The target is a bacterial protein containing an HxlR-type helix-turn-helix domain. Its binding site spans helices, strands and loops, including a proline-rich loop that joins two strands.

The target sequence is: MLIITMLGDGPRRFNELKRMVNGVSQRMLTLSLRGLERDGLITRTVTPSTPPRVDYELTELGRSLLGTVSALSAWALENQGEIQKARTAFDASVQ

The binder is a 118-residue nanobody, which starts as: QVQLVETGGGLVQAGGSLRLSCATSGFTLDDYVNGWYRQAPGKERELVASILLDDDIVYADSVKGRFTISRDNAKNTISLEMNSLKPDDTAVYYCNIYDLGNDRDLNWGQGTQVTVSS

Structure prediction before any mutation:
């Protein structure tokens, strides 16, 4: 889901995505991107430059999901204060 | 410390074959982009072949169909099988490990000379 949002403004190189998803390994990012490609949500373009360049972009299907992901993110932001209050109350009540 | 040692270069007649080997140490090969590059006198270093993080393989157009790159993770070795060699393939060949996520070279080998005579 996070990767879909990061591609919302257009194509991104692998190293750009790596910086944006702080703390993830190159292998974990590669596996996630491979899964999204397999599901038809992104495309990968490899340019045989020196060194090779790898770019990712949303497909039309991937872009259609962007709205849903964005709406979910907006809901989470609007409600994070209430969620935090509930978590705090829960954590205080668990003995 | 990352270390890379190329072997297998030499003099060969046009149409012949060579197999280059790059012995590596100090890291896990499949976490990085692995590649072979070459530099002819007076020219810039150019990509020959590369193995990407998802094991997809990229070749320069000039070598496609003639060269095969492979990796043996158990032996930490990157190989380049070169067939149907042409005089234009004459160059110093280097192996390279590239950190795609940080957009930087981890290391280069010292190079091995390949000379193809007519």
């Amino acid at each position: 889901m996070l990767i879909i949002t990061m591609l919302g403004d257009g194509p991104r190189r692998f190293n750009e995505l790596k910086r944006m998803v702080n703390g993830v390994s190159q292998r974990m990012l590669t596996l996630s991107l491979r899964g999204l490609e397999r599901d038809g949500l992104i495309t990968r373009t490899v340019t045989p430059s020196t060194p090779p360049r790898v770019d990712y972009e949303l497909t039309e299907l991937g872009r259609s999901l962007l709205g849903t992901v964005s709406a979910l993110s907006a809901w989470a932001l609007e409600n994070q204060g209430e969620i935090q209050k509930a978590r705090t109350a829960f954590d205080a009540s668990v003995q | 410390q990352v270390q890379l040692v190329e072997t297998g270069g030499g003099l060969v007649q046009a149409g012949g074959s060579l197999r280059l080997s790059c012995a590596t140490s100090g890291f896990t090969l499949d976490d990085y982009v692995n590649g072979w590059y070459r530099q002819a006198p007076g020219k810039e270093r150019e990509l020959v072949a590369s193995i990407l993080l998802d094991d997809d393989i990229v070749y320069a157009d000039s070598v496609k169909g003639r060269f095969t790159i492979s990796r043996d993770n158990a032996k930490n070795t990157i190989s380049l099988e070169m067939n149907s060699l042409k005089p234009d393939d004459t160059a110093v060949y280097y192996c390279n490990i590239y950190d795609l996520g940080n957009d930087r070279d981890l290391n280069w080998g010292q190079g091995t000379q390949v000379t193809v005579s007519s």

Residues are numbered sequentially along each chain, not by an antibody scheme, and substitutions are always in the binder. All structures and effects on binding described here are computed predictions, not laboratory measurements.

If we make L52W and G101H, do we lose affinity? Yes, predicted affinity falls. In the starting design, L52 in CDR2 rests against the target's V46 and P52, while the backbone of G101 in CDR3 hydrogen-bonds to target Q26. The variant cannot be placed reliably, so its contacts are unknown. Either larger side chain might crowd the interface. The starting design remains the parent, the best design so far and the base for further substitutions.

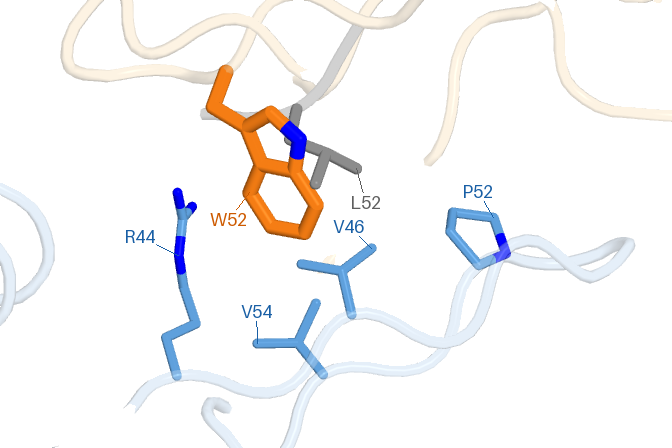
L52W is shown with target R44, V46, P52 and V54, with the old side chain in gray, the new one in orange and the target's residues in blue. Throughout, dashed lines are the polar contacts of just the one model drawn; some don't hold up in repeat predictions, and the text doesn't count them.

Is this binder improved by D99S? It appears not; modelled binding worsens. D99 in CDR3 forms a hydrogen bond with target Q26, and with serine there no dependable binding arrangement emerges. Serine can also hydrogen-bond, but it is shorter and uncharged, so it may fail to reach that partner or to support the loop.

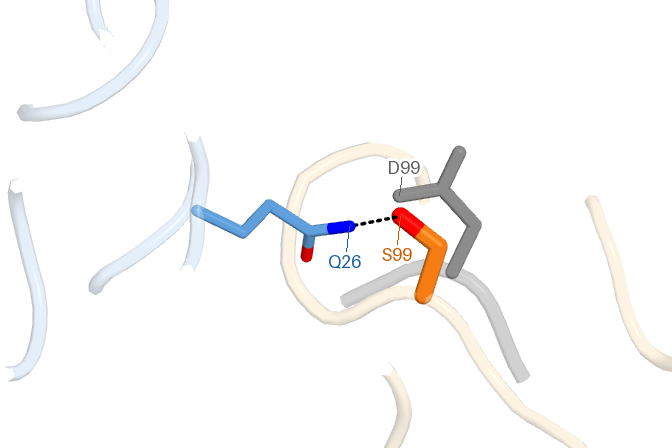
D99S is shown beside target Q26.

Could you say whether Y98H, L100E and G101D together favor binding? Yes, they are predicted to be favorable, and this design becomes the parent. All three lie in CDR3. H98 lies against target P51, as the tyrosine did. Where L100 touched the target's F14 and V54, E100 forms a salt bridge with target R13 and a hydrogen bond to the backbone of target N15. D101 trades glycine's backbone bond to target Q26 for contact with the target's N15 and a salt bridge to its R19.

The binder also shifts, and the backbones of its D30 and L53 now bond to target Q26. Pairing acids with arginines plausibly drives the gain, though this design alone cannot divide the credit.

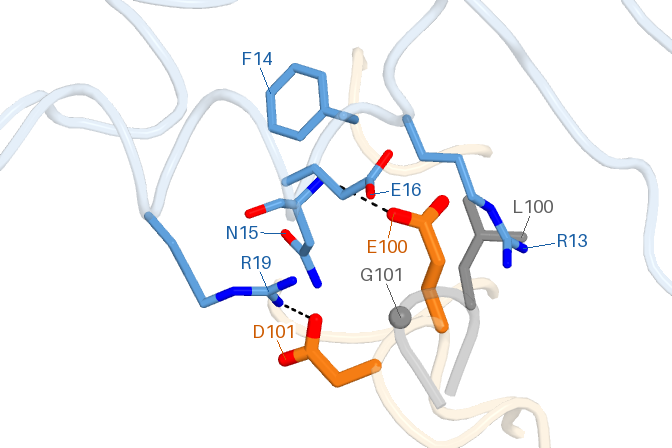
L100E and G101D are shown with target R13, F14, N15, E16 and R19, with the old binder laid onto the new pose.

If we make S50K, D54N and E100Q, does affinity suffer? Yes, it is predicted to fall sharply. In the parent, S50 in CDR2 touches target P52, while D54 in CDR2 and E100 form salt bridges with the target's R44 and R13, respectively. The variant has no trustworthy pose. Amides keep the shape of the acids but lose their charge, and lysine adds bulk and positive charge near an arginine-rich site. Any of these changes could contribute.

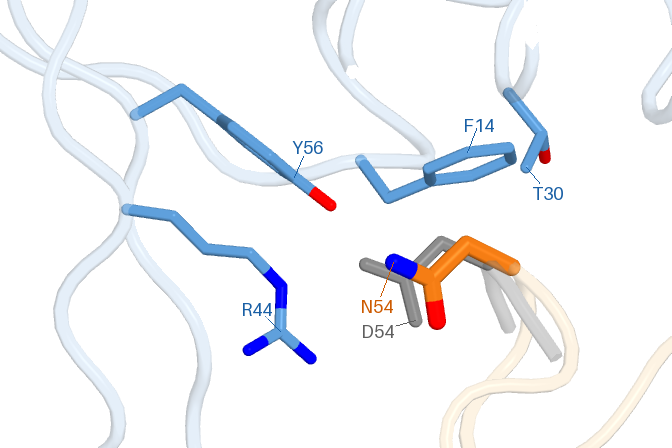
D54N is shown with target F14, T30, R44 and Y56, with the variant laid onto the parent's pose.

Do L52D and D54E improve the binder? It appears not; computed binding is weaker. L52 sits against target P52, whereas D52 only grazes the target's R44 and V54. E54 hydrogen-bonds to target T30 and Y56, and its salt bridge goes to target R34 instead of R44. Putting a charge in place of a hydrophobic contact may be costly, but the two effects are not separated.

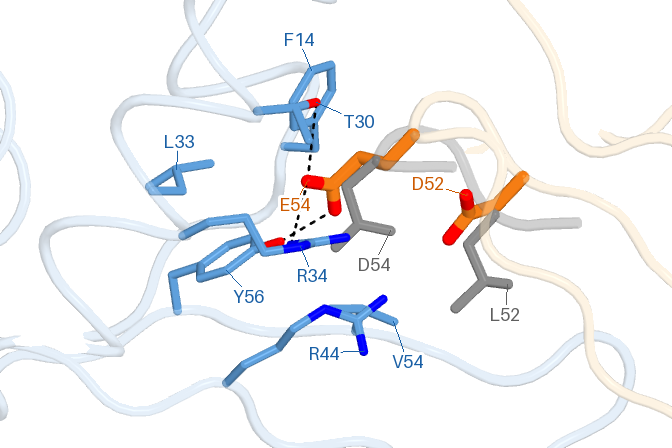
D54E and L52D are shown with target F14, T30, L33, R34, R44, V54 and Y56.

Would you call L53F with D101G a favorable change? No, the prediction is unfavorable. In CDR2, F53 keeps leucine's contact with target F14 and reaches the target's Q26 and V54, but the backbone hydrogen bond to Q26 disappears. G101 gives up the salt bridge to target R19 and scarcely meets target N15. The wider aromatic contact may not repay the lost polar interactions.

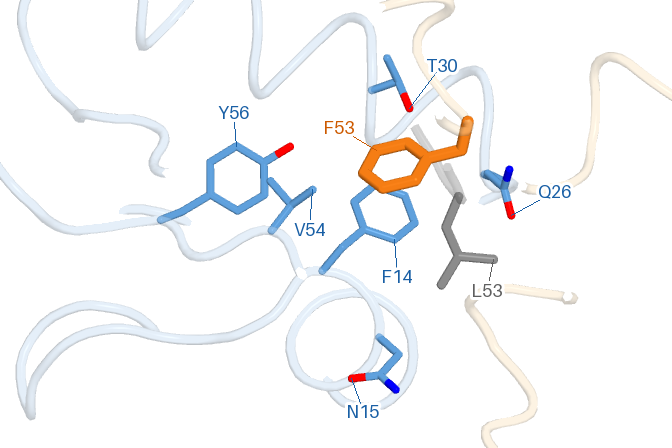
L53F is shown with target F14, N15, Q26, T30, V54 and Y56.

Do we lose affinity with D54G and D101G? Yes, modelled affinity drops. G54 retains the backbone hydrogen bond to target R34, but has no side chain to engage the target's F14, R44 or Y56. G101 again cannot pair with target R19. Framework residue L47 gains contacts with the target's P48 and T50, apparently too little to make up for the missing acids.

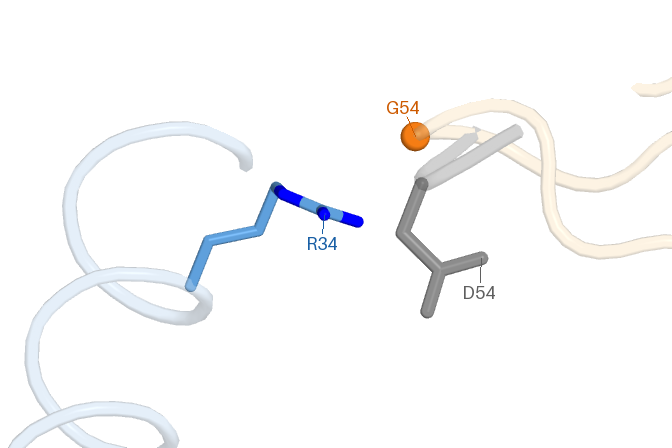
D54G is shown with target R34, with the old binder laid onto the new pose.

Is the binder improved by V33F? It appears so; predicted binding strengthens, and this design is the new parent. V33 in CDR1 hardly reaches target P51, while F33 settles against target P52. Elsewhere, binder D54 gains contact with target T30, and binder E100 with target F14. Aromatic rings pair well with proline rings, and the larger side chain probably fills space that valine leaves open.

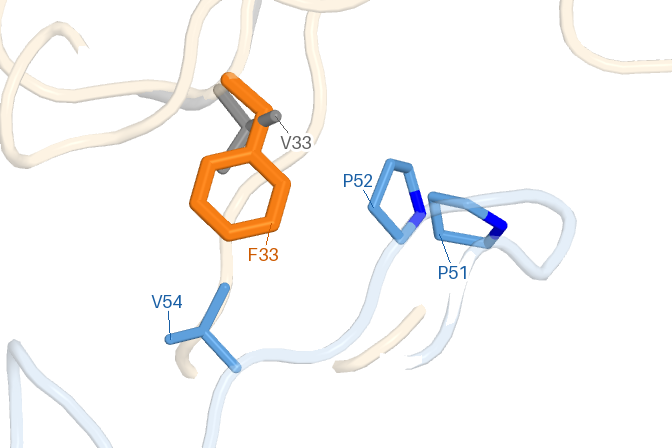
V33F is shown with target P51, P52 and V54.

Are D30K and D54E favorable for binding the target? Yes, the prediction favors them, and both are carried forward. K30 in CDR1 keeps the backbone hydrogen bond to target Q26 that D30 made. E54 preserves aspartate's interactions, including the salt bridge to target R44, and adds a salt bridge to target R34 and packing against the target's F14 and R44.

Glutamate's extra length seems to let it span both arginines, although K30 may also contribute. The earlier loss with D54E may therefore reflect its companion, L52D, or the different parent.

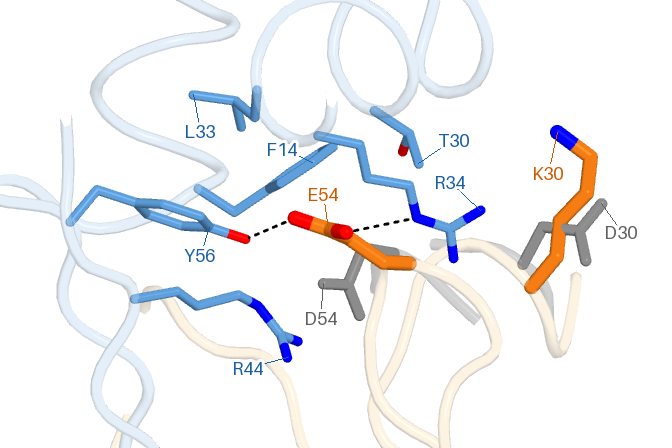
D54E and D30K are shown with target F14, T30, L33, R34, R44 and Y56.

If we make F33I, do we lose affinity? Yes, it is expected to fall. The phenylalanine lies against target P52, but isoleucine only brushes the target's P51 and P52. The binder's Y37, L47 and L52 also lose contact with target P51, P48 and V46, respectively. Since valine fares worse than phenylalanine too, this position seems to need the reach or flat face of a ring as well as hydrophobicity.

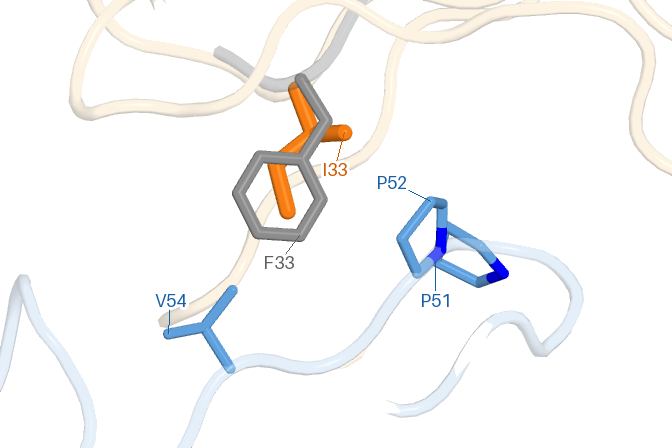
F33I is shown with target P51, P52 and V54.

Does E100W make a better binder? It appears not; predicted binding is far worse. E100 nestles against the target's R13 and F14 and hydrogen-bonds to the backbone of its F14 and N15. With tryptophan, the position of the whole binder becomes uncertain. A carboxylate suits exposed backbone NH groups, and a bulky indole probably cannot take over that role.

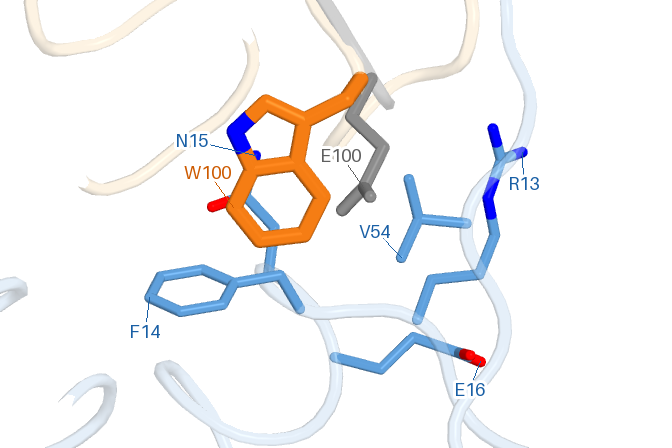
E100W is shown with target R13, F14, N15, E16 and V54, with the variant laid onto the parent's pose.

Could you say whether D101F is a favorable change? No, it is computed to be strongly unfavorable. D101 touches target N15 and pairs with target R19, whereas F101 lies against the target's F14, K18, S25 and Q26. The binder's K30 and L53 lose their backbone bonds to target Q26. The ring finds a surface to cover, but apparently at the expense of more valuable polar interactions.

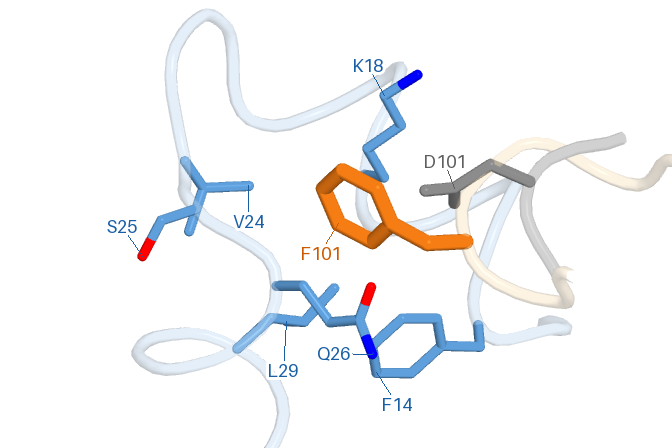
D101F is shown with target F14, K18, V24, S25, Q26 and L29, with the old binder laid onto the new pose.

Does making L52S and E100S cost affinity? Yes, predicted affinity falls steeply. In the parent, L52 covers the target's V46 and P52, and E100 holds the target backbone at F14 and N15. No reliable complex is found for the variant. Serine is likely too short for either job, though the loss cannot be assigned to one substitution.

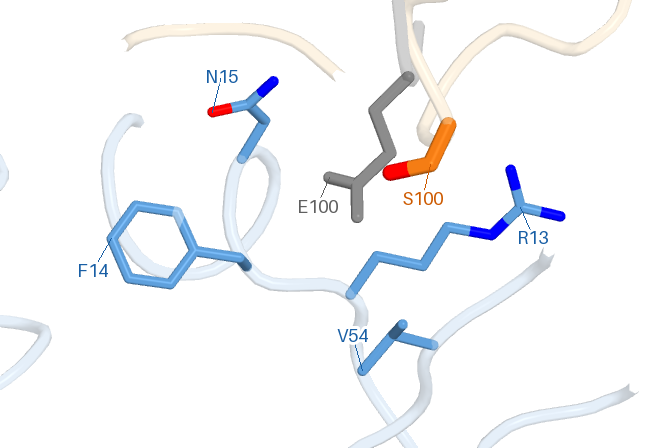
E100S is shown with target R13, F14, N15 and V54.

Is this binder improved by K30D and D103E? It appears not; modelled binding is much weaker. Position 30 keeps its backbone bond to target Q26. D103 in CDR3 forms salt bridges with the target's R13 and R53, but E103 retains only R13, and binder E54 loses its bridge to target R34. The longer acid may fit poorly between these arginines, although the charge reversal at position 30 could matter too.

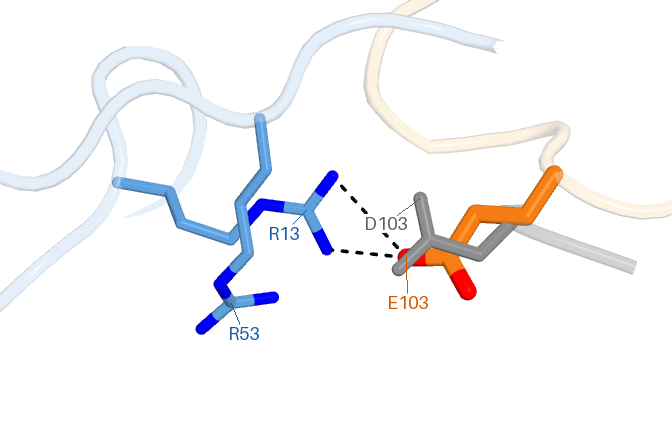
D103E is shown with target R13 and R53.

Would D103M be favorable for binding? No, it is predicted to be very unfavorable. Methionine touches target P51 but cannot replace aspartate's salt bridges to the target's R13 and R53. The binder's Y37 and S50 also come away from target P51 and P52. As a lone substitution, this gives more direct evidence that the aspartate matters, probably through its charge.

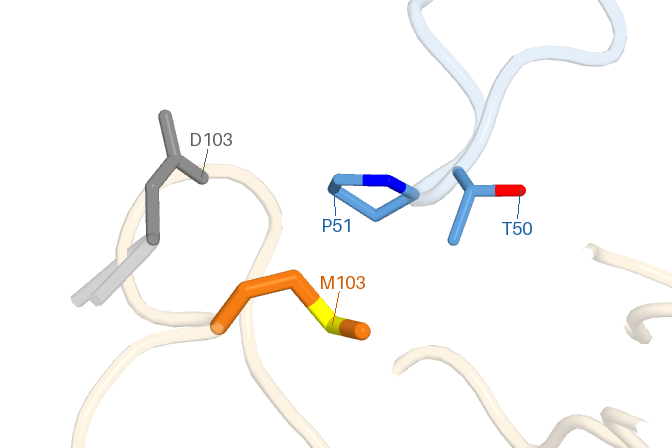
D103M is shown with target T50 and P51, with the old binder laid onto the new pose.

If we make S50I, do we lose affinity? Yes, the computed loss is large. Isoleucine touches target P52 just as serine does, but the binder's F33, L47 and L52 lose their respective contacts with target P52, P48 and V46. The branched side chain may wedge its neighbors away from the target. A need for a small residue here would also fit the design containing S50K.

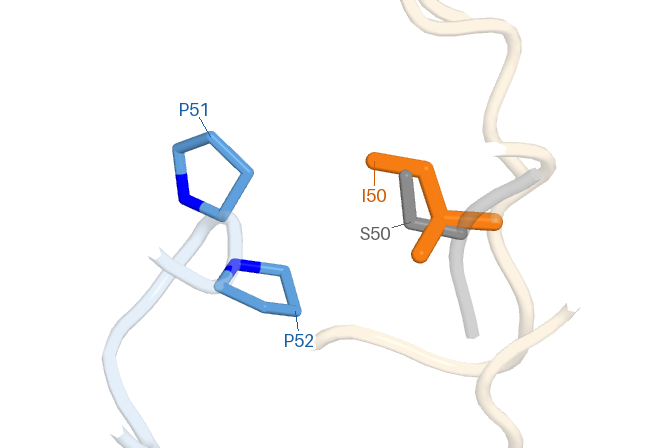
S50I is shown with target P51 and P52.

Do D99E and L106E improve this binder? It appears not; predicted binding worsens greatly. In the parent's CDR3, D99 only skims target N15, while L106 rests on target P51. Neither glutamate holds a lasting contact with the target. Losing a nonpolar partner for the proline may hurt, as may altering a residue that could shape CDR3. Extra negative charge seems to bring no benefit without a partner.

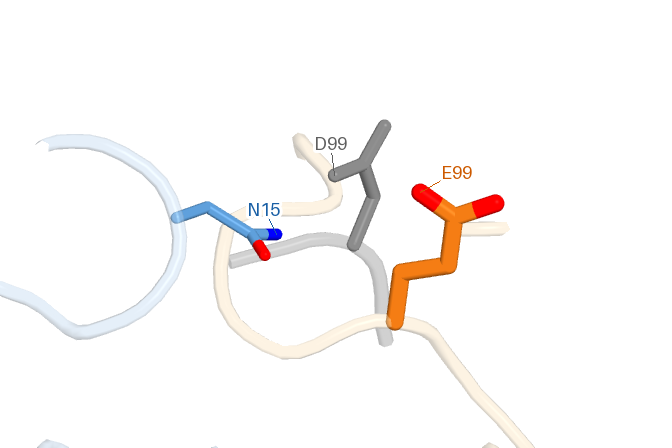
D99E is shown with target N15.

The best design overall carries D30K, V33F, D54E, Y98H, L100E and G101D. It is predicted to bind far better than the starting nanobody, and its interface is modelled with confidence.

Its sequence is: QVQLVETGGGLVQAGGSLRLSCATSGFTLKDYFNGWYRQAPGKERELVASILLEDDIVYADSVKGRFTISRDNAKNTISLEMNSLKPDDTAVYYCNIHDEDNDRDLNWGQGTQVTVSS

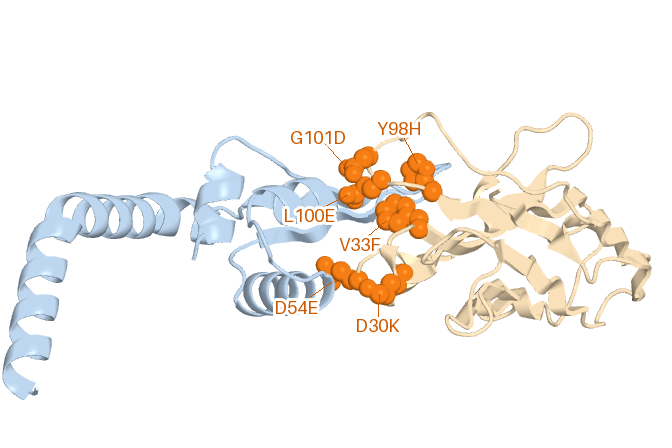
The whole final complex is shown with the target in pale blue, the binder in pale orange and the side chains that differ from the start as orange spheres.

Against this target, the predictions favor precisely placed acids. On the binder, E54 spans target R34 and R44, E100 holds the target backbone at F14 and N15, D101 pairs with target R19, and D103 bridges target R13 and R53. The backbones of binder K30 and L53 add hydrogen bonds to target Q26.

The predictions also favor a close, largely nonpolar fit around the target's V46 and the proline-rich loop from P48 to P52. The binder supplies it with an aromatic ring at 33, a small residue at 50 and leucines at 52 and 106, supported by Y37, L47, V58 and H98. The changes they disfavor are removing the paired acids or swapping them for hydrophobic groups, enlarging position 50 and shrinking position 33. Designs that replace D99 or put polar side chains at 52 or 106 are also predicted to bind more weakly.